The starting design is a 70-residue minibinder that lays its second helix across strands of the target, a GNAT family N-acetyltransferase from Streptomyces.

Target: MTETTAVPAPRAVPADTGPTDGGGPSPTPTPALLTPGEAARALTDAPVRLTRGFLGLDPVTRNTALLARQITDREIRVTRYDRALLGYTVNPLQPRQVMVATTSTDPAPLEALLDFLAVYQRATSFVAEVPDGSPVLTALEGCGFIPGGILRGHLFHTGRYRDVLVLHTDREG

Starting design: MSEKIKKVIDELDKLLEEAGDPELRDSIYGAARQLIYSSLSPDGPFDEEKTVKAMNEKIAIFEKYLEENR

Co-folded model of the target and the binder:
């Protein structure tokens, strides 16, 4: 039976394929697309400081059924890349603009997602929302994201509202 | 971001400070997000005048909702 996902898991196939650096930056990392249920569980299990505001979701509710429905209804795709969760959804009003999110401070997984989207979605505009003070800002800046706006008092957290930074980068397709 | 777009976002931010109803807050957030994202789109001409007009109509609706639920 052929797997229908486009992203094979590399550890499942060869016992000895020669030297591959599996611990650091992989030369050909392969993201694994998660189902909405898998994505909801993964986001709920990840540290809140990395997942709060992920593509406008609120995983801190711990309601995985609701979260999975939101992922489905908003046409969010979530992939796992090493330890990182990456997400994207196309802006339905601006089809070459893609909203992205990462749970990693490492820019490499996000850069791989952007390269993929430039090819498959023909995306030329990338936008990300990060809560003020989020550690994932480092990954966005490493991918060339710059400030594009602020959603002031958008996110309720620990008894107060926090700003959400909107960052953007353009890529020539 | 143009000053016209920034001014509309400021109006939405003010409305958000008054909004207690979660559905209204979500609608105001959605409008602000849509406006920022539209202003950042690289594809096709961004019709700023039409977008600002549409957003001012949404703002008027939000203001009416707030008055009726004060």
């Amino acid at each position: 039976m052929t797997e229908t996902t486009a992203v094979p898991a590399p550890r499942a196939v060869p016992a000895d394929t020669g030297p591959t650096d599996g611990g650091g930056p992989s030369p050909t990392p392969t993201p694994a697309l998660l189902t909405p249920g898998e994505a909801a569980r993964a986001l709920t299990d990840a540290p809140v400081r990395l997942t709060r505001g992920f593509l406008g979701l609120d995983p801190v509710t711990r309601n995985t059924a609701l979260l999975a429905r939101q992922i489905t209804d908003r046409e969010i795709r979530v992939t796992r890349y090493d330890r990182a969760l990456l997400g994207y959804t196309v802006n339905p009003l601006q089809p070459r603009q893609v909203m992205v999110a990462t749970t990693s401070t490492d820019p490499a997984p996000l850069e791989a997602l952007l390269d993929f989207l430039a090819v498959y979605q023909r995306a030329t505009s990338f936008v990300a929302e990060v809560p003020d003070g989020s550690p994932v800002l480092t990954a966005l800046e490493g991918c060339g994201f710059i400030p594009g706006g602020i959603l002031r008092g958008h996110l309720f957290h620990t008894g107060r509202y926090r700003d959400v930074l909107v960052l953007h980068t353009d890529r020539e397709g | 971001m143009s000053e016209k777009i920034k001014k509309v976002i400021d109006e939405l931010d003010k409305l958000l400070e008054e909004a207690g109803d979660p559905e209204l807050r979500d609608s105001i957030y959605g409008a602000a997000r849509q406006l920022i994202y539209s202003s950042l789109s690289p594809d096709g001409p961004f019709d700023e005048e039409k977008t600002v007009k549409a957003m001012n109509e949404k703002i008027a609706i939000f203001e009416k909702y707030l008055e009726e639920n004060r």

Along that helix, binder Arg25, Tyr29, Arg33, Ile36, Tyr37 and Leu40 face the target. The following loop reaches target Gln94, Thr124 and Ser125, while the first helix touches target Arg152. All structures and binding outcomes here come from computation, not measurement.

What happens if we change the binder's tyrosine 37 to arginine?

Result: The variant ranks worse. Tyr37, on the second helix, rests against target Met99, Val127 and Val166 and hydrogen bonds to Glu129. Arginine could pair with that glutamate, but the variant has no reliable placement, suggesting that charge cannot replace the ring.

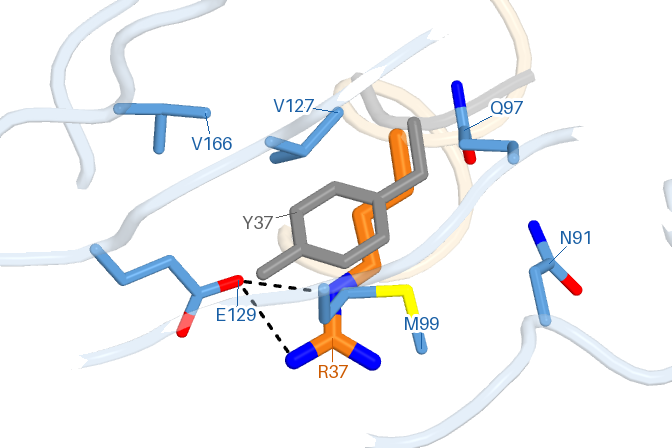
Tyrosine 37 to arginine near target Met99, Val127 and Glu129, with the old side chain gray, the new one orange and target residues blue. Dashes in these pictures mark polar contacts in a single prediction; the description keeps to bonds found in a majority of the models.

What about methionine 1 to tyrosine?

Result: Predicted binding is weaker. The binder's terminal methionine only grazes target Gly148, yet with tyrosine the pose becomes uncertain. So faint a contact does not explain the loss.

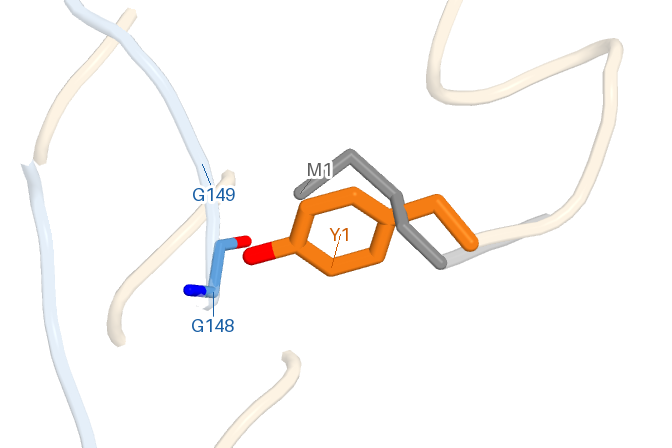
Methionine 1 to tyrosine, overlaid on the earlier pose, near target Gly148 and Gly149.

How does arginine 25 to lysine fare?

Result: It is predicted to be neutral, and Arg25 stays. On the second helix, arginine lies against target Tyr161 and hydrogen bonds to it; lysine merely brushes Tyr161 and His154. New contacts from binder Tyr29 to target Glu129 and binder Ile36 to target Gly149 may compensate.

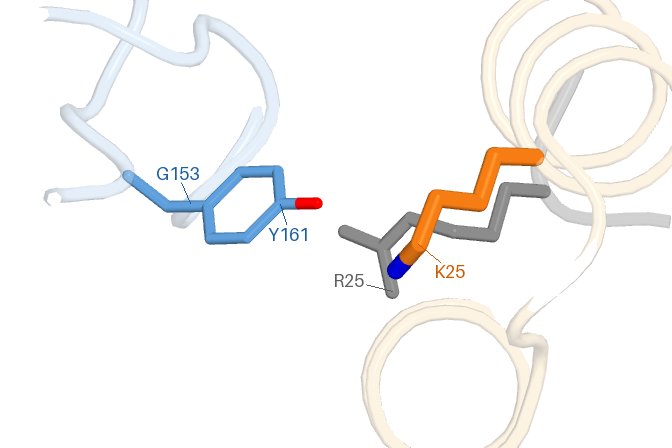
Arginine 25 to lysine beside target Gly153 and Tyr161.

Suppose we change leucine 40 to arginine?

Result: This step ranks worse. Leu40, at the end of the second helix, nestles against target Val127, Gly148 and His168. A long, charged side chain probably suits this largely nonpolar patch poorly, and no dependable pose emerges.

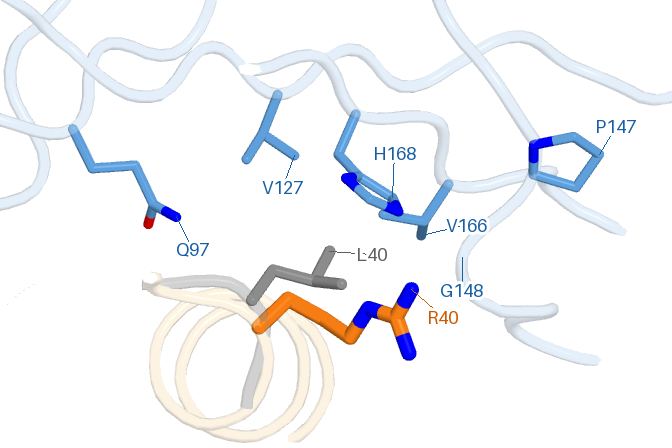
Leucine 40 to arginine near target Val127, Gly148 and His168.

What comes of combining arginine 25 to tyrosine with tyrosine 37 to serine?

Result: The pair is inferior by the score. The binder's placement becomes uncertain, with the side chains that met target Tyr161 and the Met99 and Val127 patch both replaced. This step cannot divide the blame between them.

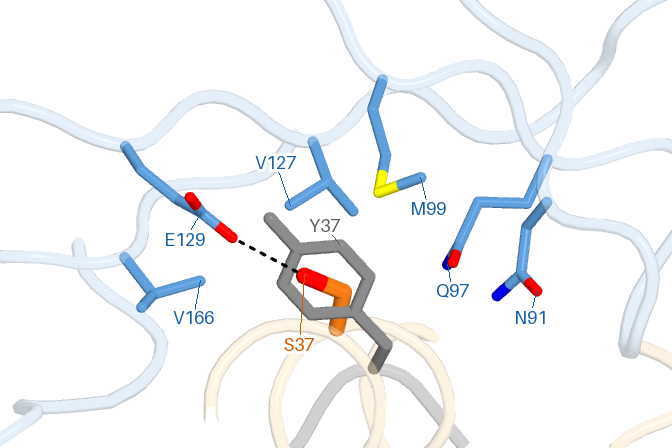
Tyrosine 37 to serine near target Met99, Val127 and Glu129.

What does arginine 33 to tyrosine do?

Result: Predicted binding is far weaker. Arg33, midway along the second helix, forms a salt bridge with target Glu129. Tyrosine has no positive charge to offer, which plausibly explains why the model finds no convincing pose.

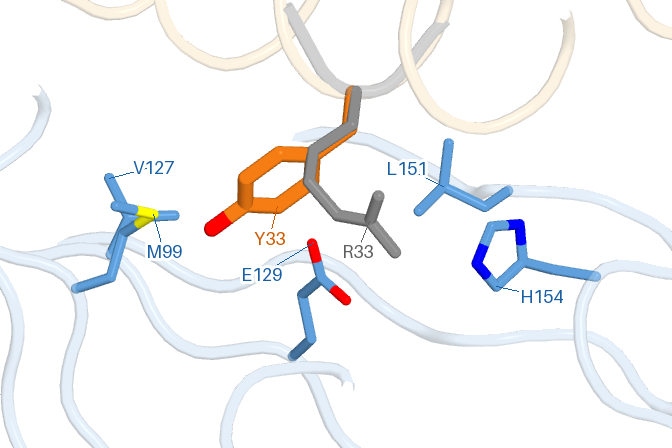
Arginine 33 to tyrosine, overlaid on the earlier pose, near target Glu129, Leu151 and His154.

And arginine 33 to asparagine, together with leucine 40 to arginine?

Result: The combination ranks far worse. Short, neutral asparagine cannot make the salt bridge to target Glu129, and Arg40 was already unfavorable alone. Both may contribute to the unreliable pose.

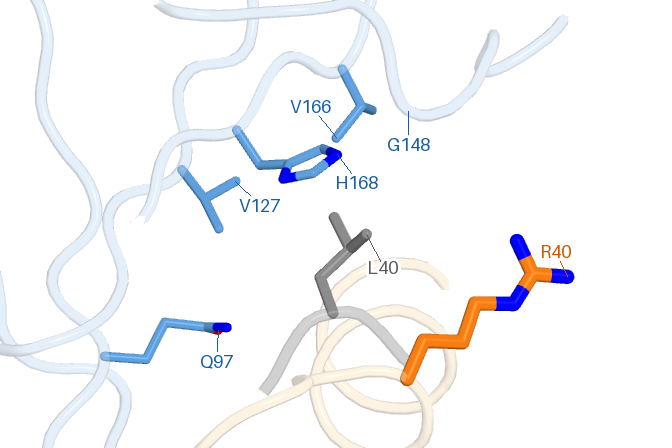
Leucine 40 to arginine beside target Val127, Val166 and His168.

What if we change aspartate 13 to asparagine?

Result: The substitution is predicted to be beneficial, and Asn13 enters the running best. On the first helix, aspartate simply leans on target Arg152. Asparagine touches Leu151 and Arg152 and hydrogen bonds to the backbone of Ile150 and Arg152. Its amide can donate hydrogen bonds, unlike a charged carboxylate, which likely suits this exposed backbone. Elsewhere, binder Tyr29 gains a hydrogen bond to target Glu129, while binder Gln34 leaves target Leu93.

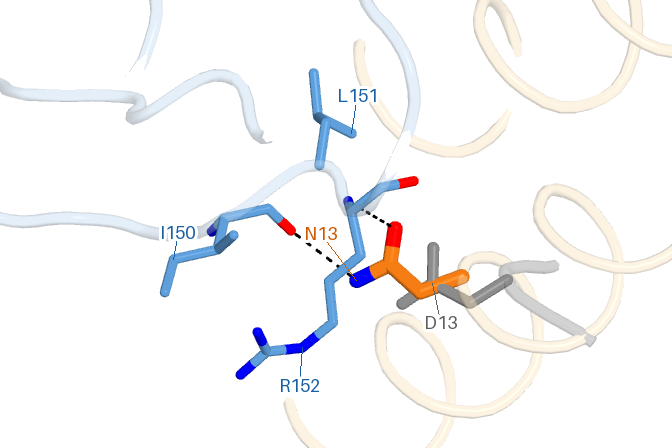
Aspartate 13 to asparagine beside target Ile150, Leu151 and Arg152.

How about leucine 15 to isoleucine?

Result: It ranks worse than the running best. Neither side chain at this first-helix position keeps contact with the target, but neighboring binder Leu16 loses its contact with target His154. Isoleucine branches close to the backbone and may disturb how the helix sits.

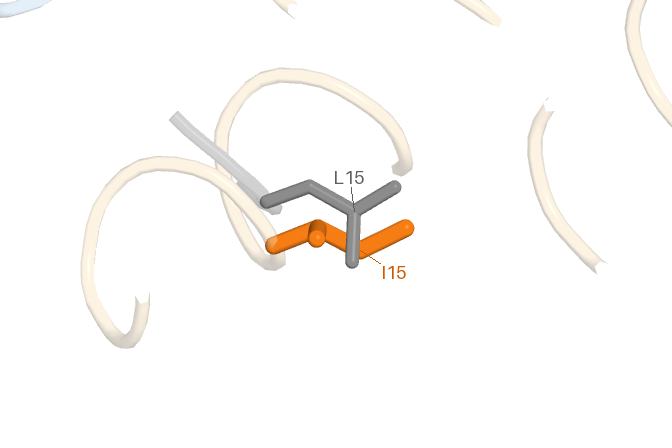
Leucine 15 to isoleucine, with no target residue near enough to draw.

Where does glutamate 17 to phenylalanine take us?

Result: The change is predicted to be deleterious. Glu17, on the first helix, only skims target Arg152, whereas phenylalanine lies against Arg152 and Gly153. Binder Ser41 and Asp43 even gain hydrogen bonds to target Gln94 and Thr124, respectively. These contacts do not explain the decline, though losing a negative charge near Arg152 might.

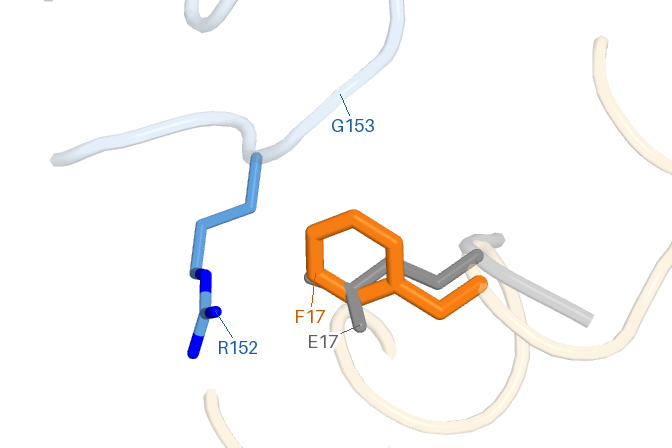
Glutamate 17 to phenylalanine beside target Arg152 and Gly153.

What follows from alanine 32 to leucine plus serine 41 to aspartate?

Result: Predicted binding is far stronger, and both substitutions join the running best. On the second helix, Ala32 hardly reaches target Leu151, while leucine makes a hydrophobic contact with it. In the loop, Ser41 was by now hydrogen bonded to target Asp170; aspartate bonds to and rests against Gln94 instead.

Binder Tyr29 also trades its bond to target Glu129 for bonds to the backbone of Arg152, Gly153 and His154. Binder Leu16 and Ile36 lose contact with target His154 and Leu151, respectively. The interface seems to resettle, and neither substitution can be credited alone.

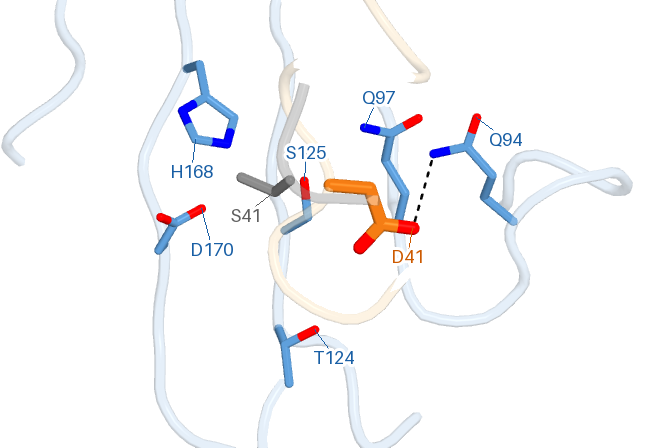
Serine 41 to aspartate near target Gln94, Ser125 and Asp170.

Now, what of tyrosine 29 to phenylalanine with tyrosine 37 to alanine?

Result: This variant is far inferior by the score, and its pose is uncertain. Phenylalanine lacks the hydroxyl with which Tyr29 can bond to the target backbone from Arg152 to His154. Alanine removes the ring that covers target Met99 and Val127 and bonds to Glu129. Either loss could matter.

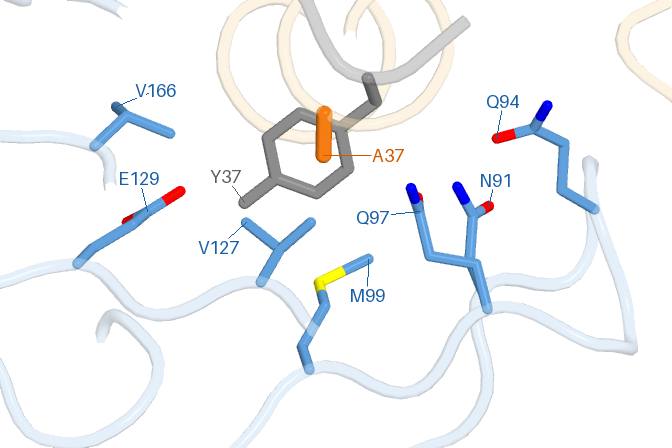
Tyrosine 37 to alanine near target Met99, Val127 and Glu129.

What is the effect of aspartate 43 to tyrosine?

Result: It ranks about the same, so Asp43 is kept. This loop aspartate forms a salt bridge with target Arg96 and a hydrogen bond with Thr124. Tyrosine gives up both but lies against Thr124 and Glu172, so added packing may offset the lost polar contacts.

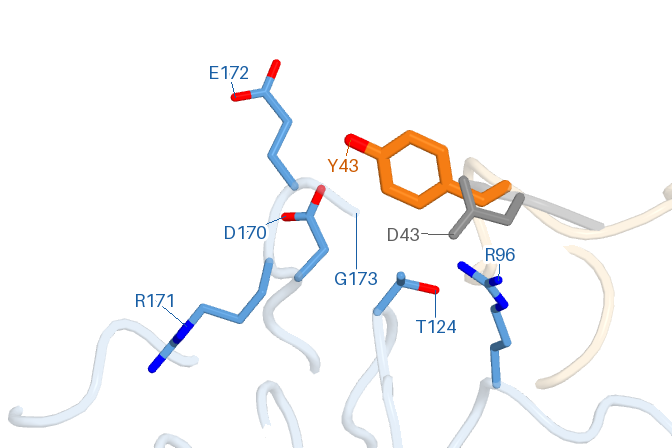
Aspartate 43 to tyrosine near target Arg96, Thr124 and Glu172.

What does tyrosine 37 to serine do on its own?

Result: Predicted binding is far weaker than for the running best, and no trustworthy pose remains. Serine keeps a hydroxyl but is probably too short to reach target Glu129 or cover Met99 and Val127. As with arginine here, the missing ring is the likely cause.

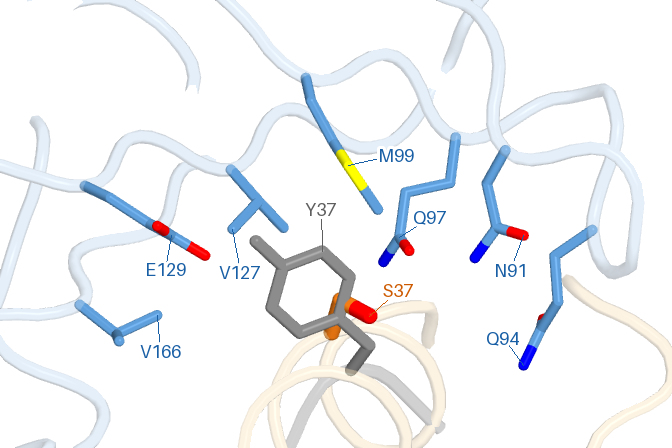
Tyrosine 37 to serine near target Gln97, Met99, Val127 and Glu129.

And if we change leucine 40 to valine?

Result: The variant ranks better and becomes the running best. Valine keeps the contact with target His168 but gives up Gly148 and a backbone hydrogen bond to Ser125. Meanwhile binder Ile36 reaches target Gly148, and binder Tyr29 settles against target Arg152. A smaller nonpolar side chain may let the helix seat more snugly, consistent with arginine's poor showing.

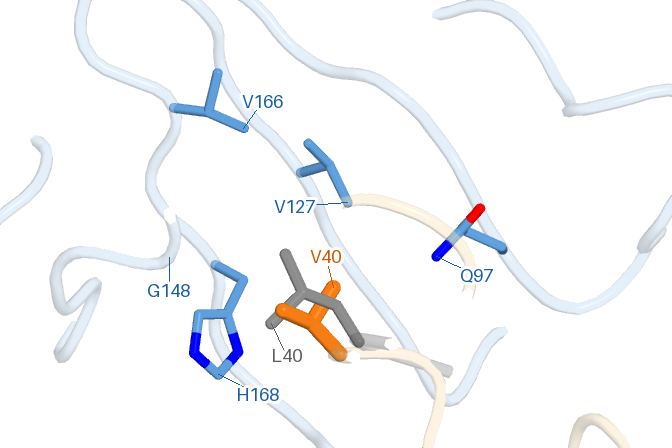
Leucine 40 to valine near target Val127, Gly148 and His168.

The best design overall carries Asn13, Leu32, Val40 and Asp41. It ranks far better than the start, with a confidently modelled interface.

Final design: MSEKIKKVIDELNKLLEEAGDPELRDSIYGALRQLIYSSVDPDGPFDEEKTVKAMNEKIAIFEKYLEENR

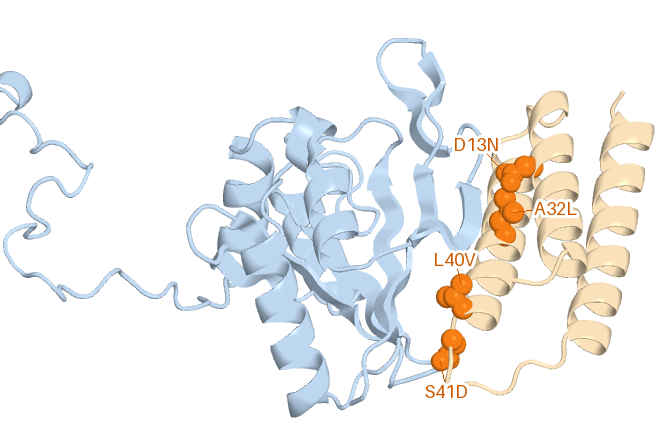
The final complex, with the target pale blue, the binder pale orange and side chains that differ from the start as orange spheres.

What, then, does this target want? The predictions favor a helix with Tyr37 covering target Met99 and Val127, and positively charged Arg33 paired with target Glu129. They favor an amide at binder position 13 for the backbone of target Ile150 and Arg152, and a compact nonpolar residue at 40 against target His168. Binder Leu32 and Asp41, meeting target Leu151 and Gln94, are supported as a pair. Binder Tyr29 bonds to the target backbone from Arg152 to His154, although it was never changed alone.

On the binder, position 25 tolerates lysine and 43 tolerates tyrosine. The predictions argue against removing the ring at 37 or the charge at 33, and against arginine at 40, isoleucine at 15, or the aromatic substitutions tried at 1 and 17.